# Mutating a minibinder against the enamine deaminase RidA

The target is the enamine deaminase RidA from Alphaproteobacteria.

Target sequence: MPLSRGVAAGGFIFVSGQLGFGPDGELVEGGVSVQTQKTLLNIEAILQQAGATLDDVVKVTGWLASETDFPLFNEVYGAFFKFSPPARSMVVSKLLIPGALVELEAVAVCKT

Starting binder sequence: DYSGMTKEEMMAEIQKIVAEAKKAGKKTKDQYRLYRMAAQKYFDFAAVLKKRIKDPNIDEKDREDYKEFLKELEKVYEKIMAALLAQ

Modelled complex:
């Protein structure tokens, strides 16, 4: 894919849209709850390469395949952003990967 | 690379992180970060175990042992997520 997973610029880290892919390259089973968990963990893994964590995230943009998944998505999301939750935009949209229920992108502050 | 880890080593690593999370103050950033780290280890180890289970060259007793261990790890993961979701 012609993209970087994360780009540091201007004191920020820009994380490409992540999906709930496991290390085997497959979407994790368990519906939107587990896909959200793994999506957020994938974002944090990228941030950790730059010395940051989810606690440094200031903006999240998200896409859900179905509006009926929002309550369950939001419960999991809230557990991962209990402290200083970032600014957020969420919409319903068809996702490009078959079976994907959630996609999130993030902006974090560099810890340099 | 986790390809050489035994079941005992995998469980010990996750349980060490969980023990550290329990020693951190409740509902602190440190506790939540440690639980997230343990959750990441679950997904890493689960992927290794699934690859071993699919390997046609392992004996069937080992394959069944890995399937049972994967279920044990999933139970630990569910407790980790319950801790993250708790108020």
């Amino acid at each position: 894919m012609p993209l970087s997973r994360g780009v540091a610029a201007g004191g920020f880290i820009f994380v490409s849209g992540q999906l709930g892919f496991g290390p085997d390259g497959e979407l994790v089973e368990g519906g939107v709850s587990v896909q959200t968990q793994k999506t957020l963990l994938n974002i944090e893994a990228i941030l950790q390469q730059a010395g940051a964590t989810l606690d440094d995230v200031v903006k999240v943009t998200g896409w859900l395949a179905s509006e009926t998944d929002f309550p369950l998505f939001n419960e999991v999301y809230g557990a991962f952003f209990k402290f200083s939750p970032p600014a957020r935009s969420m919409v319903v949209s068809k996702l490009l990967i078959p079976g994907a229920l959630v996609e999130l992108e993030a902006v974090a502050v560099c810890k340099t | 690379d986790y390809s050489g880890m035994t079941k005992e080593e995998m469980m010990a690593e996750i349980q060490k992180i969980v023990a550290e999370a329990k020693k951190a103050g409740k509902k602190t950033k440190d506790q939540y970060r440690l639980y997230r780290m343990a959750a990441q280890k679950y997904f890493d180890f689960a992927a290794v175990l699934k690859k071993r289970i699919k390997d046609p060259n392992i004996d069937e007793k080992d394959r069944e042992d890995y399937k049972e261990f994967l279920k044990e790890l999933e139970k630990v993961y569910e407790k980790i997520m319950a801790a993250l979701l708790a108020q």

Every structure and binding outcome here is a computer prediction, not a measurement.

## A47R

The binder's A47, on helix 2, rests against the target's P23. Is A47R predicted to bind more strongly than the parent sequence, which for now is the starting binder?

Prediction: No, more weakly. Arginine still touches P23 but finds no charged partner, while the binder's F43 trades target V34 for P23. A long, charged side chain may disturb this nonpolar contact.

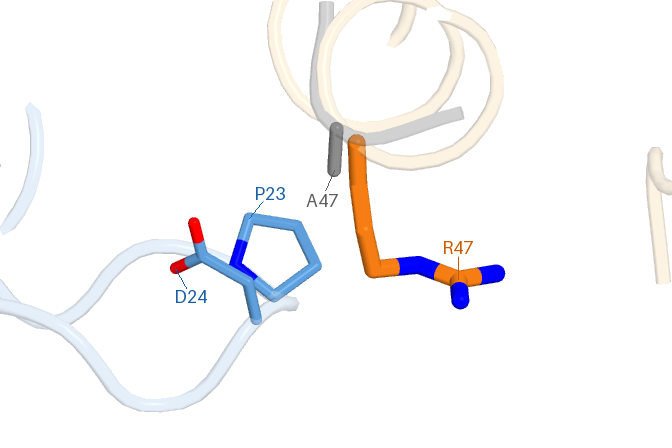
A47R beside target P23 and D24, with the old side chain gray, the new one orange and target residues blue. Dashes in these pictures mark polar contacts in a single prediction; the text goes by what most predictions agree on, which may be fewer bonds.

## A39Y

Binder A39, also on helix 2, only grazes target L41. Would swapping the parent sequence for A39Y improve predicted binding?

Prediction: No, it's a setback. Tyrosine reaches target L41 and F80, but binder Q40 loses its hydrogen bond to the L41 backbone. The large ring may be an awkward fit.

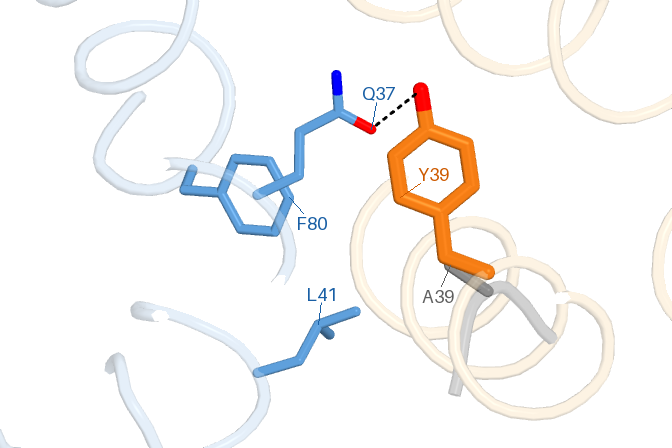
A39Y with target Q37, L41 and F80.

## F43Q

On helix 2, binder F43 nestles against target V28, V34, K38 and L41. How should F43Q rank against the parent sequence in predicted binding?

Prediction: Far below it. Glutamine keeps only L41 and adds a hydrogen bond to target N42, while binder Q40 loses its hydrogen bonds to K38 and L41. New salt bridges from binder R33 and R36 to target D55 don't compensate. This patch probably needs a broad hydrophobic side chain.

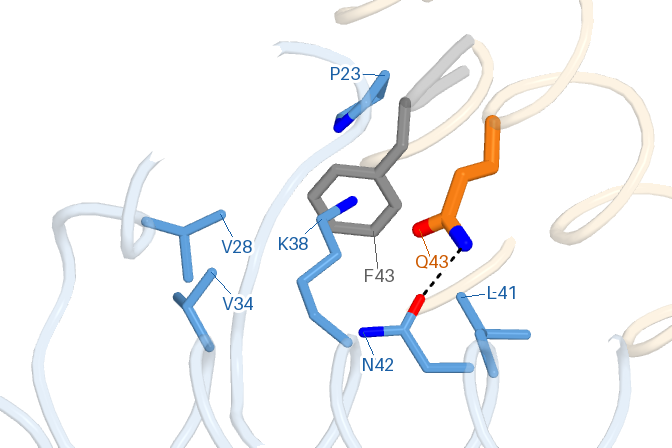
F43Q with target P23, V28, V34, K38, L41 and N42.

## L85K

Near the end of helix 3, binder L85 leans on target E75 and V76. With L85K, should we expect a stronger or weaker binder?

Prediction: Stronger. Lysine forms a salt bridge with E75, and its backbone hydrogen-bonds to target K82. A side chain capable of polar interactions likely suits this charged neighborhood better than leucine. L85K joins the parent sequence.

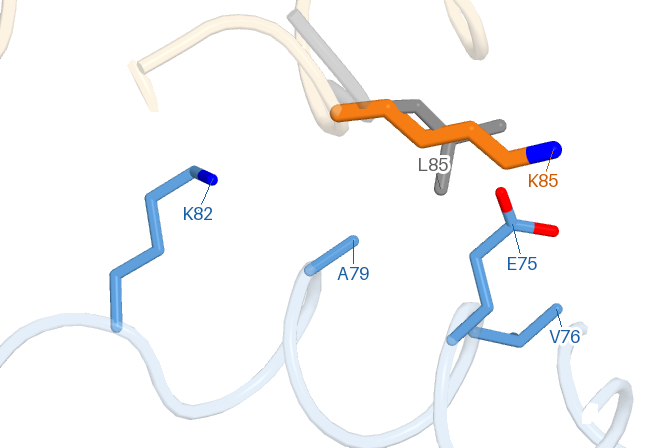
L85K with target E75, V76, A79 and K82.

## D59P

Binder D59 lies in a loop and makes no lasting contact with the target. Is D59P predicted to bind more strongly?

Prediction: No, it appears comparable. Proline doesn't engage the target either, and any stiffening of the loop seems to matter little. D59 stays.

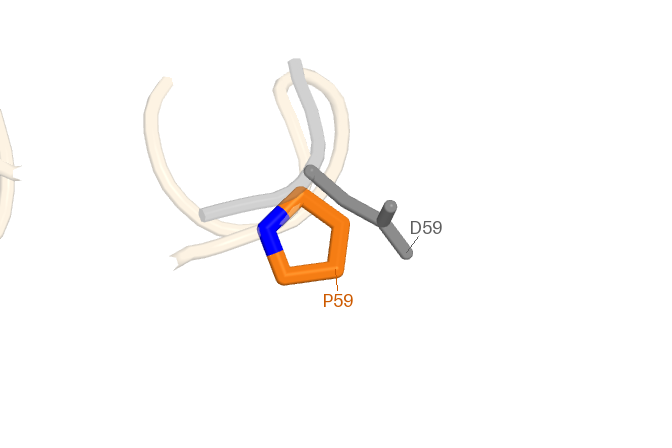
D59P, with no target residue close enough to draw.

## A86G

Just past helix 3, binder A86 hydrogen-bonds to target K82 through its backbone. Is A86G a stronger predicted binder than the parent sequence?

Prediction: Yes, stronger. Glycine only brushes K82, and binder K85 also loses its backbone bond to that residue, so the contacts don't explain the gain. A more flexible tail is one possibility. A86G is carried forward.

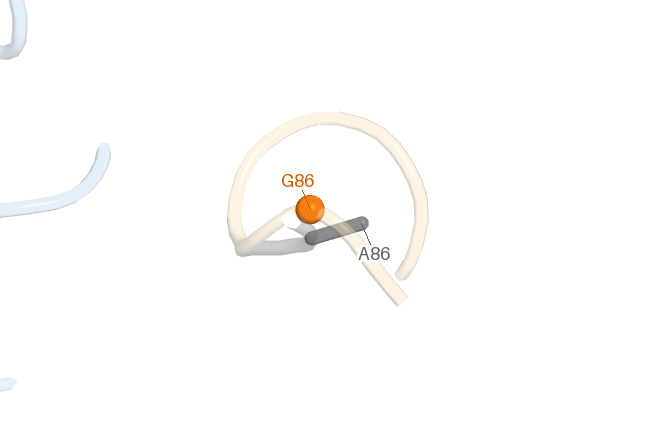
A86G, with no target residue near enough to show.

## L84E

Binder L84, on helix 3, makes a backbone hydrogen bond to target K82. Would adopting L84E improve predicted binding?

Prediction: No, it's a step back. Glutamate keeps that bond, adds a salt bridge with K82 and touches target A79, though binder Y77 loses some contact with target Q37. The ion pair may not repay the cost of putting a charge beside nonpolar A79 and F80.

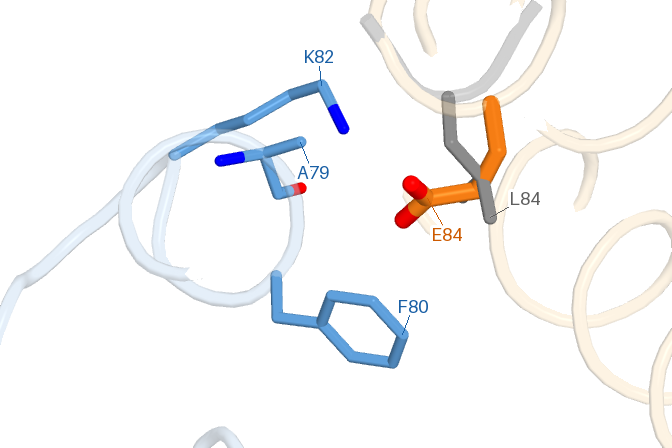
L84E with target A79, F80 and K82.

## G25P

Binder G25 is a loop residue with no persistent target contact. Where should G25P rank against the parent sequence in predicted binding?

Prediction: Level with it. Proline restricts the backbone far more than glycine, but it too stays clear of the target. The parent sequence keeps G25.

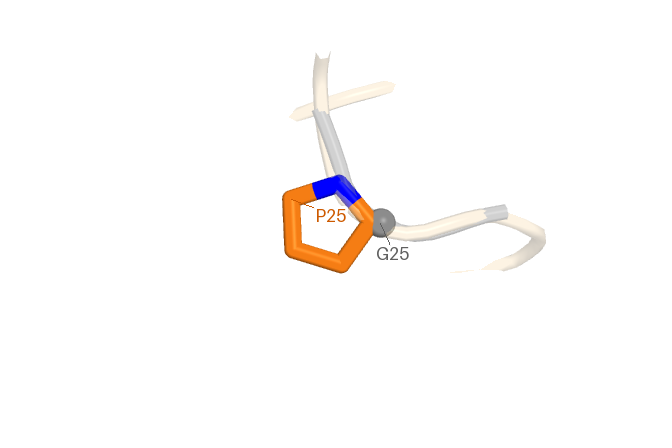
G25P, with no target residue within drawing range.

## K85Y

Binder K85, on helix 3, lies against target E75. Would K85Y give a stronger or weaker predicted binder?

Prediction: Neither; it's comparable. Tyrosine leaves E75, settles on target V76 and A79, and hydrogen-bonds to target Q37. A positive charge therefore seems optional, perhaps because either long, polar-tipped side chain can find a partner. K85 remains.

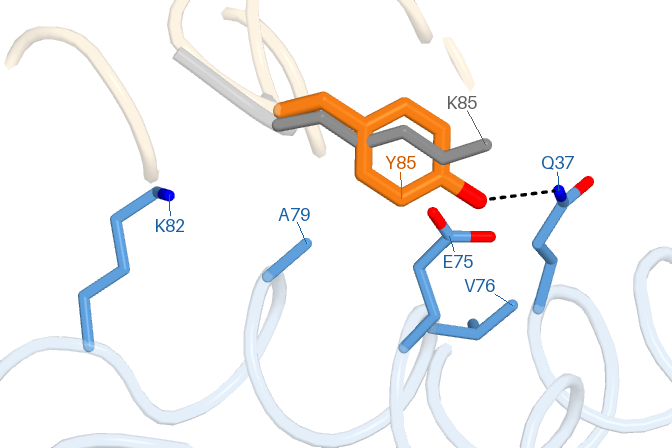
K85Y with target Q37, E75, V76, A79 and K82.

## A39L

In the current parent sequence, binder A39 on helix 2 sits against target L41. Is A39L predicted to bind more strongly?

Prediction: Yes, it appears to. Leucine spans target L41 and F80, and binder F43 gains contact with target Q37, although binder M81 lets go of F80. Tyrosine reached L41 and F80 too, in an earlier parent sequence, so size and shape probably matter: leucine may fill the space without crowding it. A39L is kept.

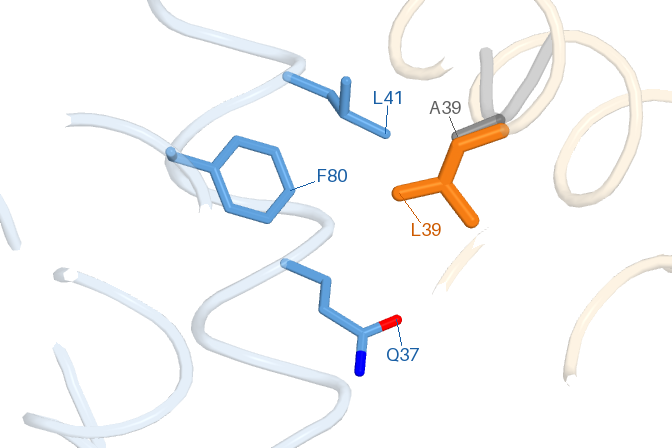
A39L with target Q37, L41 and F80.

## T28I

Binder T28, in the loop before helix 2, just skims target F83. Is T28I a stronger predicted binder than the parent sequence?

Prediction: No, weaker. Isoleucine makes fuller contact with F83, but binder K29 loses touch with target D55. Threonine often caps the start of a helix with its hydroxyl, so isoleucine may unsettle the local structure.

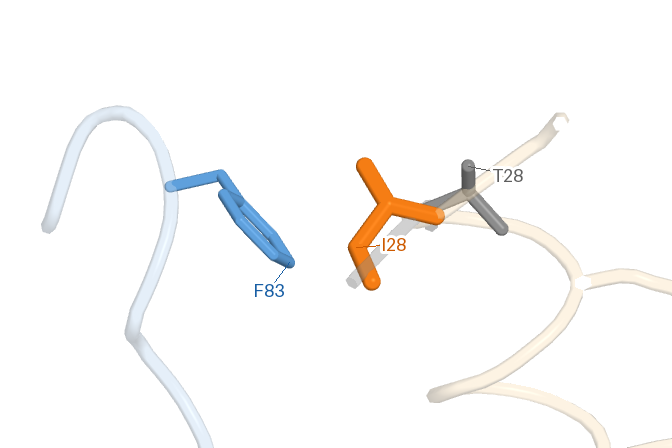
T28I with target F83.

## L84I

Binder L84 on helix 3 still meets target K82 through a backbone hydrogen bond. Would switching to L84I improve predicted binding?

Prediction: No, it's a lateral move. Isoleucine preserves the bond and contacts target A79 and F80, while binder K85 loses its packing against target E75. These shifts may cancel, and the position seems to tolerate a similar hydrophobe better than glutamate. L84 stays.

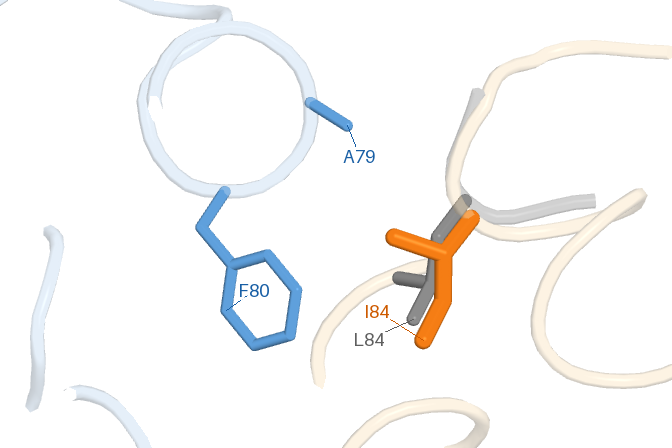
L84I with target A79 and F80.

## Y32K

On helix 2, binder Y32 lies against the target's loop residues K82 and F83. How should Y32K rank against the parent sequence in predicted binding?

Prediction: Below it. Lysine still touches F83 but brings a positive charge close to K82, and binder L84 loses its backbone bond to K82. Repulsion and the missing aromatic ring likely outweigh a new salt bridge between binder R36 and target D55.

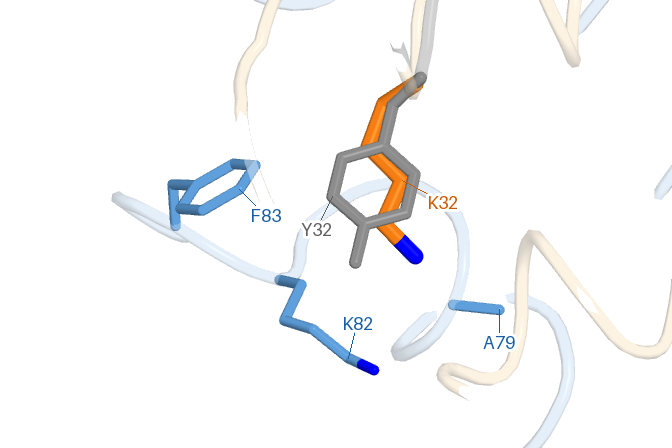
Y32K with target A79, K82 and F83.

## F43Y

Binder F43 on helix 2 now touches target V28, V34, Q37, K38 and L41. With F43Y, should we expect stronger or weaker binding?

Prediction: Weaker. Tyrosine retains all those contacts and adds a hydrogen bond to Q37, so the contacts alone don't account for the drop. Burying a hydroxyl may cost more than the bond returns, consistent with glutamine's poor showing here.

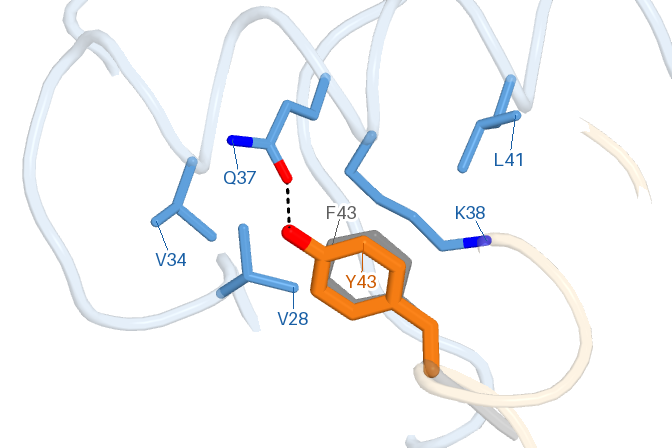
F43Y with target V28, V34, Q37, K38 and L41.

## L39Q

Binder L39 on helix 2 bridges target L41 and F80. Is L39Q predicted to bind more strongly?

Prediction: No, it appears to bind much more weakly. Glutamine gives up both contacts for a hydrogen bond to target Q37, and binder F43 loses its own contact with Q37. Binder Q40 regains its bond to the L41 backbone, but that isn't enough. Because glutamine is close to leucine in size, lost hydrophobic character is the likely cause.

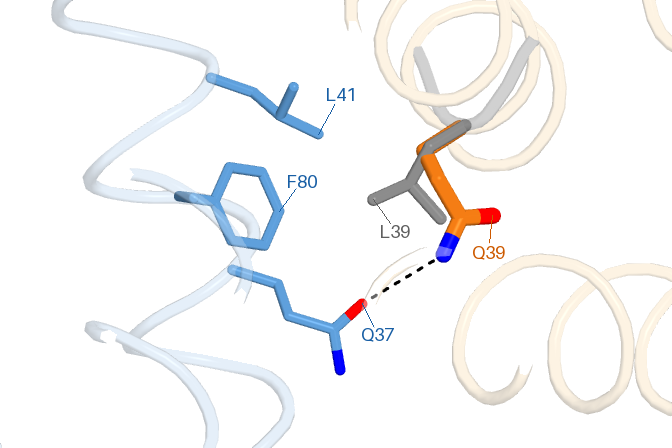
L39Q with target Q37, L41 and F80.

## Y77S

On helix 3, binder Y77 rests on target Q37 and hydrogen-bonds to it. Is Y77S a stronger predicted binder than the parent sequence?

Prediction: No, equivalent. Serine has no stable target contact, and binder L39 loses target F80. However, binder M81 and L84 pick up F80, and M81 also reaches target V76. Either this repacking compensates or tyrosine contributes little. Y77 is retained.

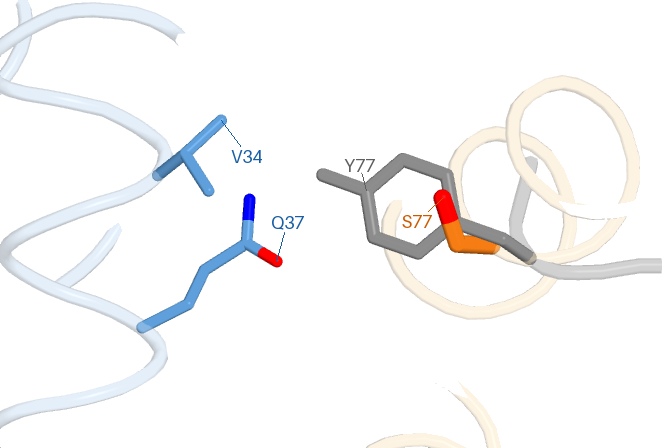
Y77S with target V34 and Q37.

## K27N

Binder K27, in the loop before helix 2, makes only glancing contact with target F83. Would taking K27N improve predicted binding?

Prediction: No, it's a sideways step. Asparagine touches F83 just as lightly, and binder L84 gains contact with target F80. The charge at this peripheral position seems unimportant, and K27 stays.

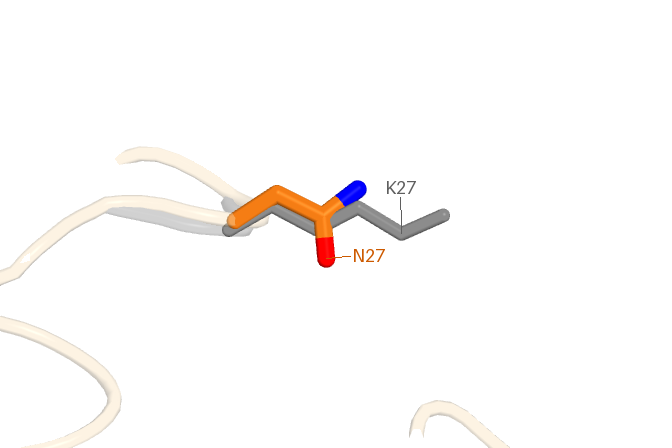
K27N, with no target residue close enough to appear.

## What the predictions favor against RidA

The best design combines L85K, A86G and A39L. It is predicted to bind far better than the starting binder, and its interface is modelled with confidence.

Final binder sequence: DYSGMTKEEMMAEIQKIVAEAKKAGKKTKDQYRLYRMALQKYFDFAAVLKKRIKDPNIDEKDREDYKEFLKELEKVYEKIMAALKGQ

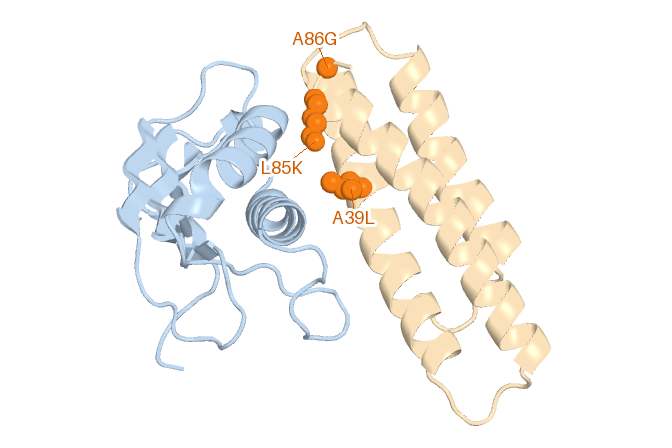
The final complex, with the target pale blue, the binder pale orange and side chains that differ from the start as orange spheres.

The predictions favor a hydrophobic core on binder helix 2. Position 43 does best with phenylalanine, covering target V28, V34, Q37, K38 and L41. Position 39 does best with leucine, against target L41 and F80. Glutamine is very costly at either position, and tyrosine also sets the design back.

Around that core, they favor tyrosine at binder position 32 against target K82 and F83, alanine at 47 against P23, and threonine at 28. Binder R36 pairs with target E44 and Q40 hydrogen-bonds to target K38, though neither was mutated.

At the binder's C-terminal end, the predictions favor leucine or isoleucine at 84, lysine or tyrosine at 85, and glycine at 86. The mutations tried at 25, 27, 59 and 77 make little difference.

Avoid polar groups in the hydrophobic core, arginine beside target P23, lysine beside target K82, and glutamate at binder position 84. An added hydrogen bond or salt bridge is no guarantee of better predicted binding, especially when it comes at the expense of hydrophobic fit.